Side-chain replacements in an antibody Fv against a YcfA-like protein

The target was a YcfA-like protein with this sequence: MSNIPAVTGKKMISALKKAGFIVARVKGSHHFLIHSDGRRTVIPVHGKETIGKGLFAQILRDCELTVNEFIDLL

The starting Fv, its heavy (HC) and light (LC) chains each numbered sequentially, was: VH: QVQLVQSGAEVKKPGASVKVSCKASGYNFRIFTVHWVRQAPGQGLEWMGWITAFINKTNYAQKVQGRVTMTADTSTSTAYMDLRSLRSDDTAVYYCARFDFAIHEDVWGQGTTVTVSS VL: DIVMTQTPLSLSVTPGQPASISCKSSQSVVAIDGYNNLYWYLQKPGQPPQLLIYEASNRASGVPDRFSGSGSGTDFTLKISRVEAEDVGIYYCMQAVATRFTFGQGTKVEIK

The two are predicted to dock like this:
Amino acid sequence: MSNIPAVTGKKMISALKKAGFIVARVKGSHHFLIHSDGRRTVIPVHGKETIGKGLFAQILRDCELTVNEFIDLL
Amino acid sequence: QVQLVQSGAEVKKPGASVKVSCKASGYNFRIFTVHWVRQAPGQGLEWMGWITAFINKTNYAQKVQGRVTMTADTSTSTAYMDLRSLRSDDTAVYYCARFDFAIHEDVWGQGTTVTVSS
Amino acid sequence: DIVMTQTPLSLSVTPGQPASISCKSSQSVVAIDGYNNLYWYLQKPGQPPQLLIYEASNRASGVPDRFSGSGSGTDFTLKISRVEAEDVGIYYCMQAVATRFTFGQGTKVEIK
Repeated sequence: MSNIPAVTGKKMISALKKAGFIVARVKGSHHFLIHSDGRRTVIPVHGKETIGKGLFAQILRDCELTVNEFIDLL
Repeated sequence: QVQLVQSGAEVKKPGASVKVSCKASGYNFRIFTVHWVRQAPGQGLEWMGWITAFINKTNYAQKVQGRVTMTADTSTSTAYMDLRSLRSDDTAVYYCARFDFAIHEDVWGQGTTVTVSS
Repeated sequence: DIVMTQTPLSLSVTPGQPASISCKSSQSVVAIDGYNNLYWYLQKPGQPPQLLIYEASNRASGVPDRFSGSGSGTDFTLKISRVEAEDVGIYYCMQAVATRFTFGQGTKVEIK
């Protein structure tokens, strides 16, 4: 909570690719990511806008990553 | 070329344990998931679980929960499936597999026959 | 867990004739991106399974166009327009929308 990074959607996608996610499709700003073990998430990309805290937490739950595990991907 | 090579056949008594290995090559073993699927003689495929070494996480099918442990050694790119308290209905061919849902390609090991008989 | 139910469990087909296999899931296999996470596999005798169809309707690389998949949500069909001798084996559907994957029981396809 206190060390949640402020990241853009683009930066978040770049980090998740290091964990084996790839972008399966794009619909508007929504980038749909999938992993070989079936984990999936959706990341909105809006230029330099950072991901809000609620959505950030949901993306990490979808990916089954802790905040610290995600930070190690940055 | 992606390849999964499994350990050889095993014959076990009921109540024993078996540990099957699956050595991976040709891809980033650390971040990809290894799945285990078994097939009893004359029966269908049964998914047993997966392990992803990077996040140090496993997920097991309900039927084998409590009897199976899946581990991975990233230094040797080898996944292991340890099934305990063997019963005769654990007789099966055990496969490891890597499913790639991004490029829609699978790689399967050759299978390891485990026979449990008294 | 999501239960996958195949019908029929066995199918004997005259060469050159069509075959159809049903797969029904106990829950929707649609992921958050709107795609059906439903996969079809063929296991030829003595071999590991091989992927035929991904996301309900797309043929995997190298799969002949006589194989087609259709359906959405919970009801899916695999069709073989003209069965050939090399198509003999056991066909499975699999869902990969949940973190615990499940296979159907399998459908054995034979030539009569």

However plausible, the structures and binding effects described here were computed, not measured.

The first trial made the replacement LC N37Y. The asparagine, in CDR-L1, lay against target R40 and hydrogen-bonded to it. The predicted verdict was an improved binder, and the variant became the incumbent, the best design so far and the basis for further trials. The tyrosine hydrogen-bonded to target R25 and packed against target I34, while the backbone of LC V97 gained a bond to target R40. Its long ring probably helped by serving a polar and a nonpolar partner at once.

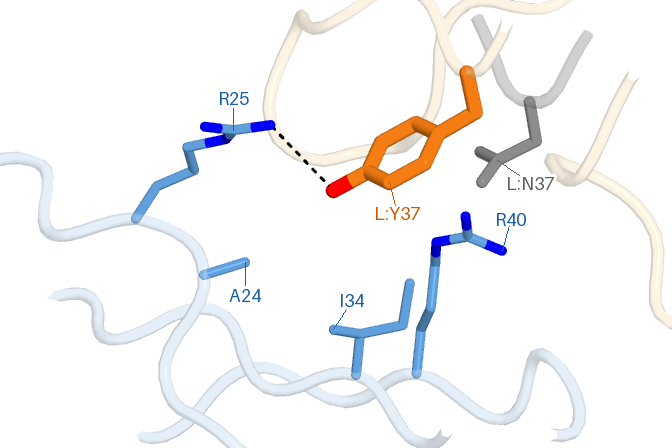
LC N37Y is shown near target R25, I34 and R40, with the old side chain gray, the new one orange and target residues blue. In every panel, a dashed line is a polar contact in that particular model; the text goes by what most predictions agree on, which may be fewer bonds.

Trial 2 tested LC D33Y. This CDR-L1 aspartate formed a salt bridge with target R25, touched target F32 and bonded through its backbone to target K27. Introduced into the incumbent, the replacement was a large setback for predicted binding and was dropped. No reliable pose emerged, but a bulky, neutral ring presumably could not stand in for a compact carboxylate beside arginine.

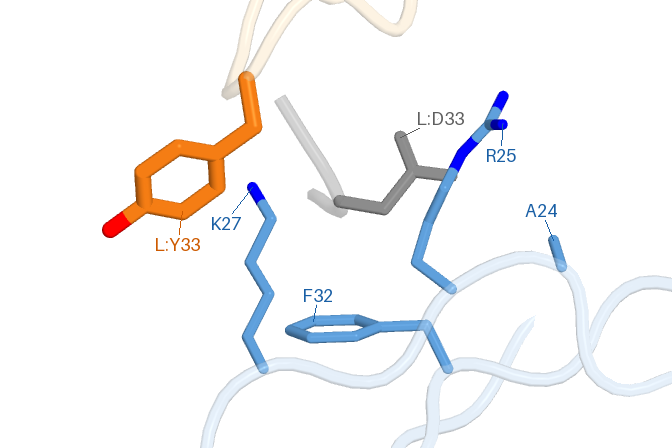
LC D33Y is laid onto the earlier design's pose beside target R25, K27 and F32.

Trial 3 made HC H35N in CDR-H1, where the histidine hydrogen-bonded to the backbone of target S36. The variant looked like a worse binder in the model, so the histidine stayed. Asparagine made no lasting contact with the target. Although it can form hydrogen bonds, it was probably too short to reach this one.

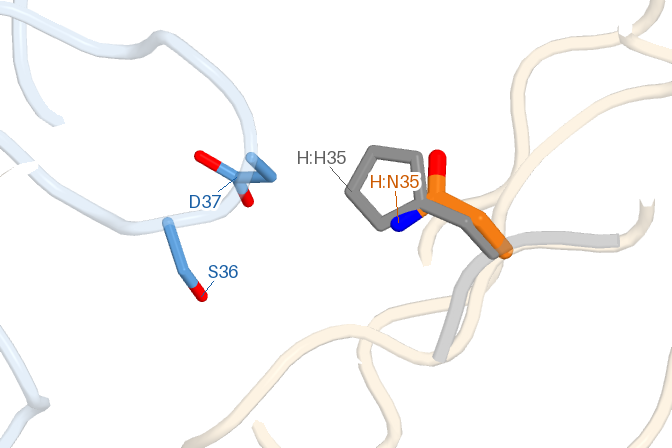
HC H35N is shown with target S36 and D37.

Trial 4 tested LC E55S. The glutamate, in CDR-L2, supplied a second salt bridge to target R25. Per the model, binding moved downward, and the incumbent stood. Serine had no stable target contact, and the hydrogen bonds from LC Y37 to target R25 and from LC D33 to target K27 also disappeared. The glutamate may have held the arginine in place for its other partners.

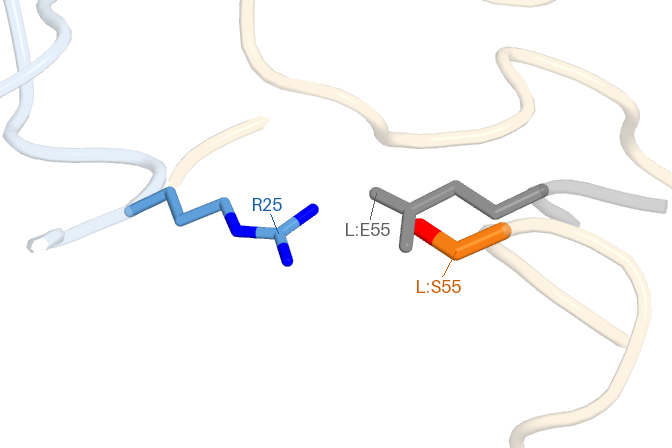
LC E55S is shown with target R25.

Trial 5 made HC A102L in CDR-H3, where the alanine rested on target I22. The computed verdict was an equivalent binder, and alanine was retained. Leucine touched the same isoleucine and nothing more, which suggested that its extra carbons found no pocket to fill.

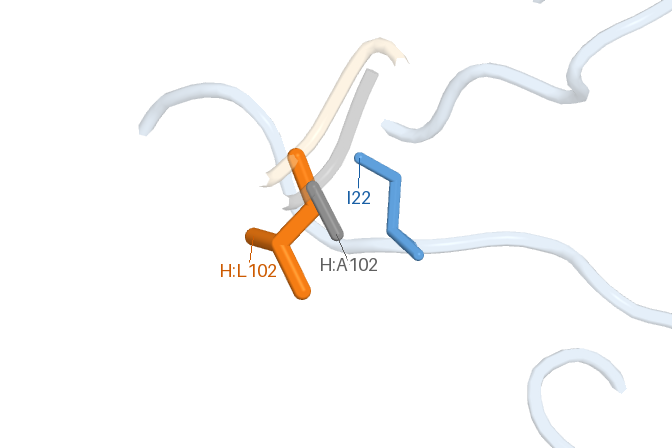
HC A102L is shown with target I22.

Trial 6 combined HC I31G and HC I55F. The first isoleucine touched target A19 and G20 and made a backbone hydrogen bond to target H35; the second, in CDR-H2, lay against target R39. Together the replacements were neutral for predicted binding, and the pair was not adopted. Glycine kept the backbone bond but lost the packing, while phenylalanine reached target L65 and E69. A loss may have offset a gain, though this trial alone could not separate them.

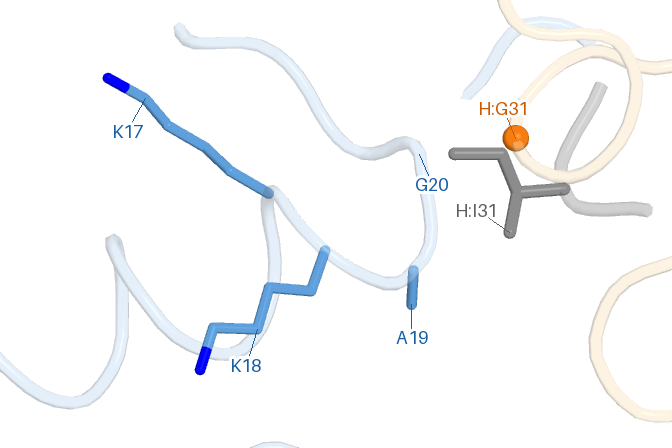
HC I31G is shown with target K17, K18, A19 and G20.

Trial 7 tested HC T52R at a CDR-H2 threonine that hydrogen-bonded to target D37. The modelled variant looked like a worse binder than the incumbent and was set aside. Arginine formed salt bridges with target D37 and E64 but also pressed close to target R39, and HC I31 lost its packing. Repulsion between like charges, along with crowding, probably outweighed the new ion pairs.

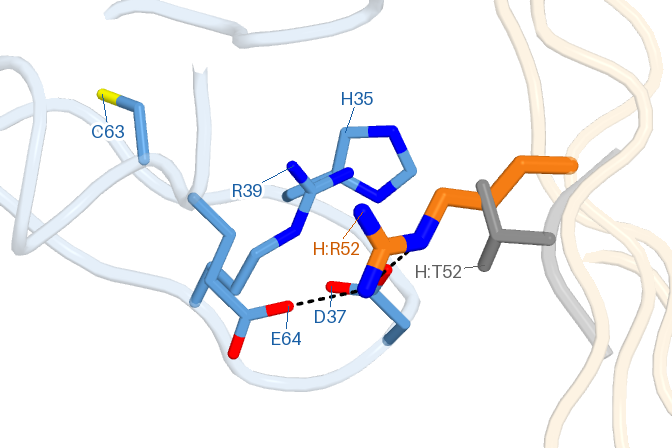
HC T52R is shown with target D37, R39 and E64.

Trial 8 made LC Y37Q, replacing the tyrosine that spanned target R25 and I34. Predicted binding moved downward, so tyrosine remained. Glutamine packed against target R40 and hydrogen-bonded to it, much as the starting asparagine had. Both amides thus chose the same partner and fell short of tyrosine, supporting the inference that reaching target R25 and I34 mattered more.

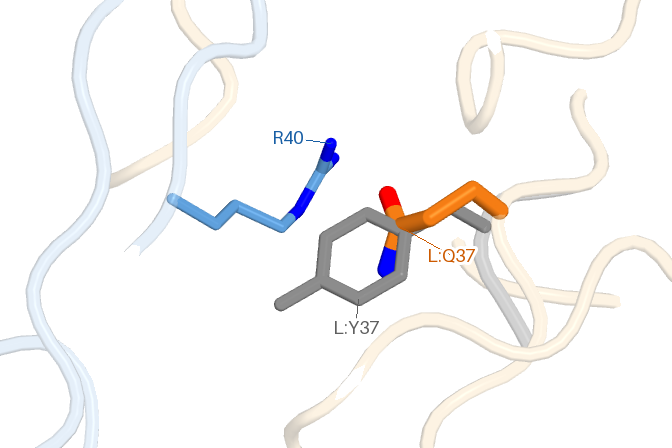
LC Y37Q is shown near target R40, with the old binder laid onto the new pose.

Trial 9 paired HC F101I with LC A31D. The CDR-H3 phenylalanine covered target I34 and S36, and the CDR-L1 alanine touched target R40. The model's verdict was an impaired binder, and neither replacement was kept. Aspartate added a salt bridge to target R40, but isoleucine lost target I34, and HC T33 and HC H35 lost hydrogen bonds to the target backbone. Removing the ring may have unsettled this patch, although neither change was tested alone.

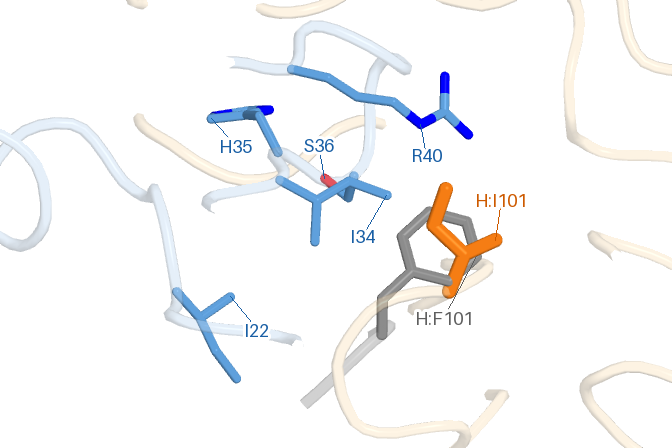
HC F101I is shown with target I22, I34 and S36.

Trial 10 combined LC Y35W and LC Y37L in CDR-L1. The first tyrosine leaned on target R25; the second hydrogen-bonded to it and touched target I34. The pair was a severe setback for predicted binding and was discarded. Without a dependable pose, the contacts could not explain the result. Leucine's side chain cannot hydrogen-bond and tryptophan needs more room, so either might have disrupted the site around the arginine.

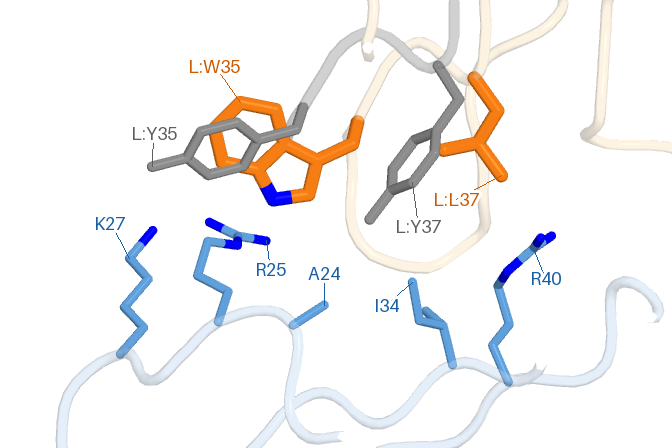
LC Y35W and LC Y37L are shown with target R25, K27, I34 and R40.

Trial 11 tested HC F99M at a CDR-H3 position that only grazed target S36. The variant looked like a worse binder in the prediction, and the incumbent stood. Methionine grazed the same serine, but packing was lost elsewhere, including that of HC F101 on target I34. The rigid ring may have braced neighboring side chains.

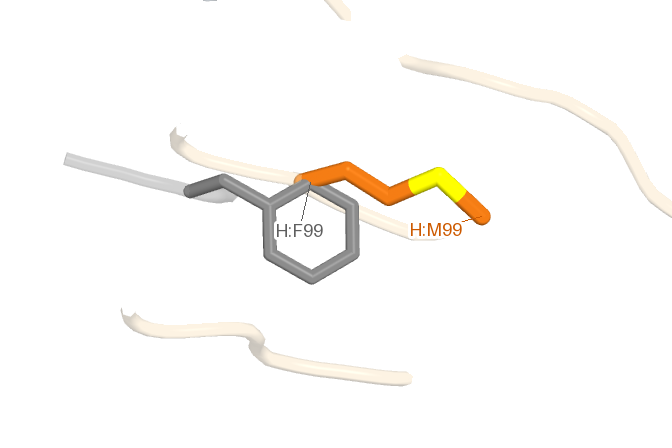
HC F99M is shown with no target residue near enough to be drawn.

Trial 12 made HC F54W in CDR-H2, where phenylalanine sat against the helical target residues A19 and L73. Per the model, binding declined, and the replacement was rejected. Tryptophan kept both contacts and added target L65, while neighboring HC I55 lost target R39. The larger ring may have gained its extra contact by displacing the loop.

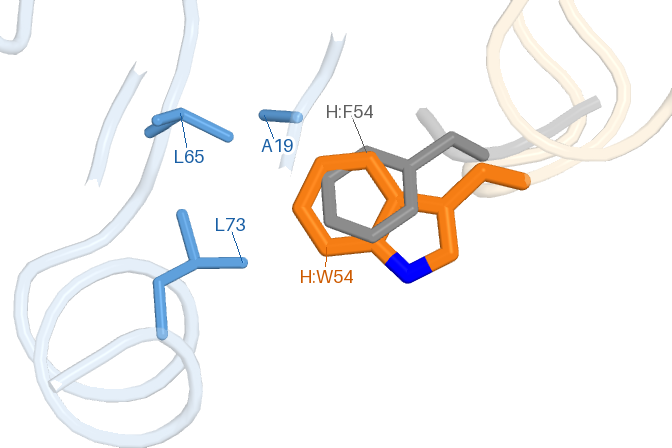
HC F54W is shown with target A19, L65 and L73.

Trial 13 tested HC I55F alone, replacing the isoleucine that lay against target R39. The predicted verdict was an improved binder, which became the incumbent. Phenylalanine packed against target L65 and E69, while HC K57 gained a salt bridge to target E69 and a hydrogen bond to the backbone of target E64. HC T52 also met target H35, so the ring seemed to seat CDR-H2 more snugly. By comparison, HC I31G had probably cancelled this benefit in trial 6.

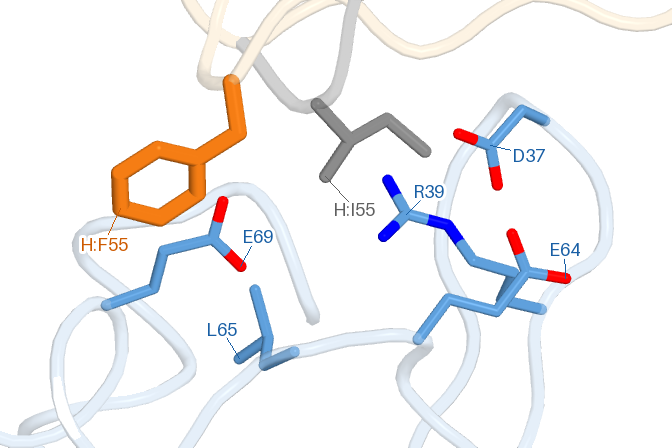
HC I55F is shown with target R39, E64, L65 and E69.

Trial 14 made HC T33Y. This CDR-H1 threonine nestled against target S36 and D37, with hydrogen bonds to both and to target H35. Introduced into the new incumbent, the replacement was a major setback for computed binding and was dropped. No trustworthy pose was obtained, but tyrosine was probably too large for so close an approach to the target loop.

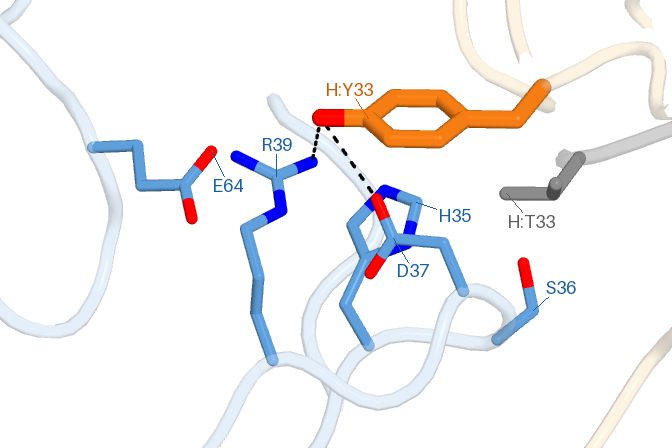
HC T33Y is shown with target H35, S36, D37 and R39.

Trial 15 tested HC T33A, replacing the same threonine bonded to target H35, S36 and D37. The modelled variant looked like a better binder and took over as incumbent. Alanine kept only the backbone hydrogen bond to target S36 and the packing on target D37, while HC K57 gained contact with target R39. The contacts did not readily explain the gain. A tight site would fit both the tyrosine and alanine results, and threonine's bonds may not have repaid the cost of stripping water from its hydroxyl.

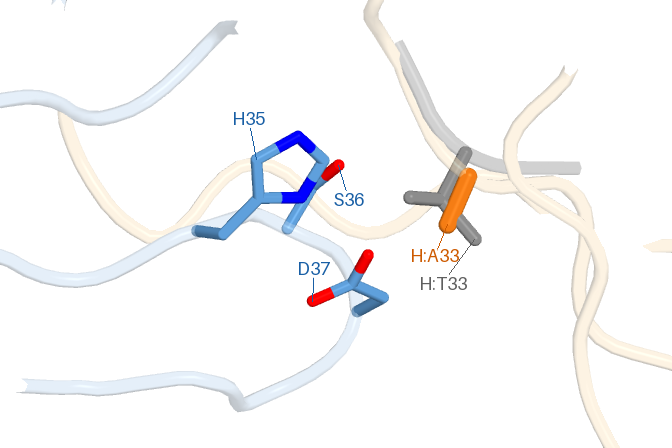
HC T33A is shown with target H35, S36 and D37.

Trial 16 combined HC F101T and LC F101H. The HC ring covered target I34 and S36, and the LC ring, in CDR-L3, rested on target G38. Predicted binding moved downward, so both phenylalanines stayed. Threonine retained only target S36, and histidine merely brushed target D37 and G38. As in trial 9, losing target I34 was a plausible cause, but again a second replacement could have contributed.

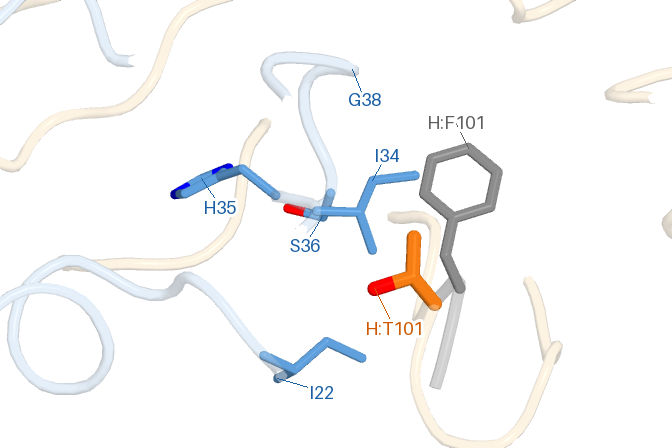
HC F101T is shown with target I34, S36 and G38.

Trial 17 made LC D33G, removing the aspartate that paired with target R25 and contacted target K27 and F32. The computed verdict was a greatly impaired binder, and aspartate was retained. Glycine scarcely reached target K27 and F32, the salt bridge was gone, and LC Y37 lost its bond to target R25. Since both a large and a tiny neutral residue had fared badly here, the charge was probably central.

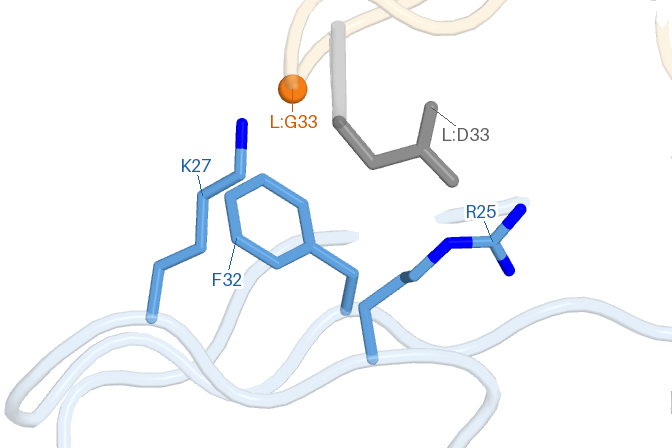
LC D33G is shown with target R25, K27 and F32.

Trial 18 paired HC F54L with LC A98T. The phenylalanine touched target A19 and L73, whereas the CDR-L3 alanine had no persistent target contact. Introduced together, the replacements were an improvement for predicted binding, and both were kept. Leucine retained only target A19, and threonine lightly touched target G38 and R40. These contacts did not account for the gain, and neither change could be credited separately. The smaller leucine may have left room for HC F55, which now also reached target L73.

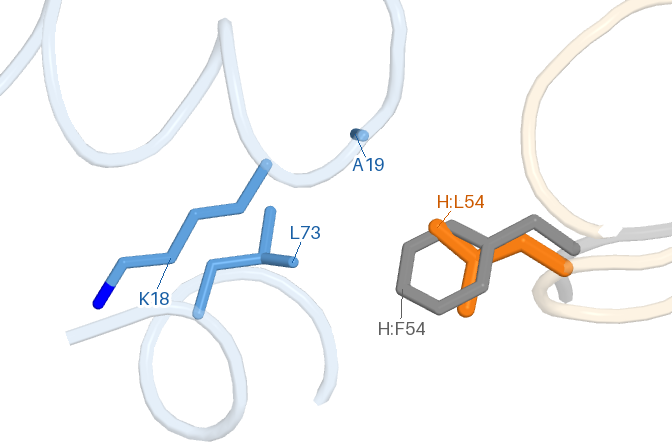
HC F54L is shown with target K18, A19 and L73.

The best design overall carried HC T33A, HC F54L, HC I55F, LC N37Y and LC A98T. It had a confidently modelled interface and was predicted to bind far better than the starting Fv.

Its sequence was: VH: QVQLVQSGAEVKKPGASVKVSCKASGYNFRIFAVHWVRQAPGQGLEWMGWITALFNKTNYAQKVQGRVTMTADTSTSTAYMDLRSLRSDDTAVYYCARFDFAIHEDVWGQGTTVTVSS VL: DIVMTQTPLSLSVTPGQPASISCKSSQSVVAIDGYNYLYWYLQKPGQPPQLLIYEASNRASGVPDRFSGSGSGTDFTLKISRVEAEDVGIYYCMQAVTTRFTFGQGTKVEIK

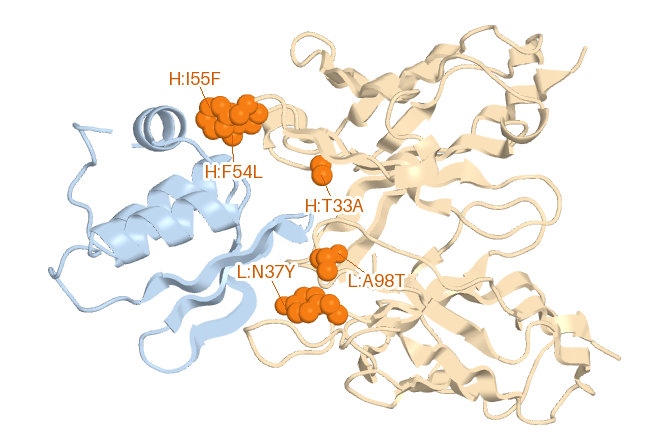
The whole final complex is shown with the target pale blue, the binder pale orange and side chains that differ from the start as orange spheres.

Taken together, the predictions favored surrounding target R25 with acids at LC 33 and LC 55 and tyrosines at LC 35 and LC 37, the latter also reaching target I34. Along the target loop at S36 and D37, they favored a small residue at HC 33, histidine at HC 35 and a compact hydrogen-bonding threonine at HC 52. Target R40 was held by backbone hydrogen bonds from LC A96 and LC V97.

For nonpolar packing, the predictions favored phenylalanine at HC 55 against target L65, E69 and L73, isoleucine at HC 31 and a supporting phenylalanine at HC 99. Phenylalanines at HC 101 and LC 101, leucine at HC 54 and threonine at LC 98 were also preferred, though these, like tyrosine at LC 35, were judged only in paired replacements. The predictions weighed against removing either acid beside target R25, placing arginine at HC 52 near target R39, and adding bulk at HC 33 or HC 54.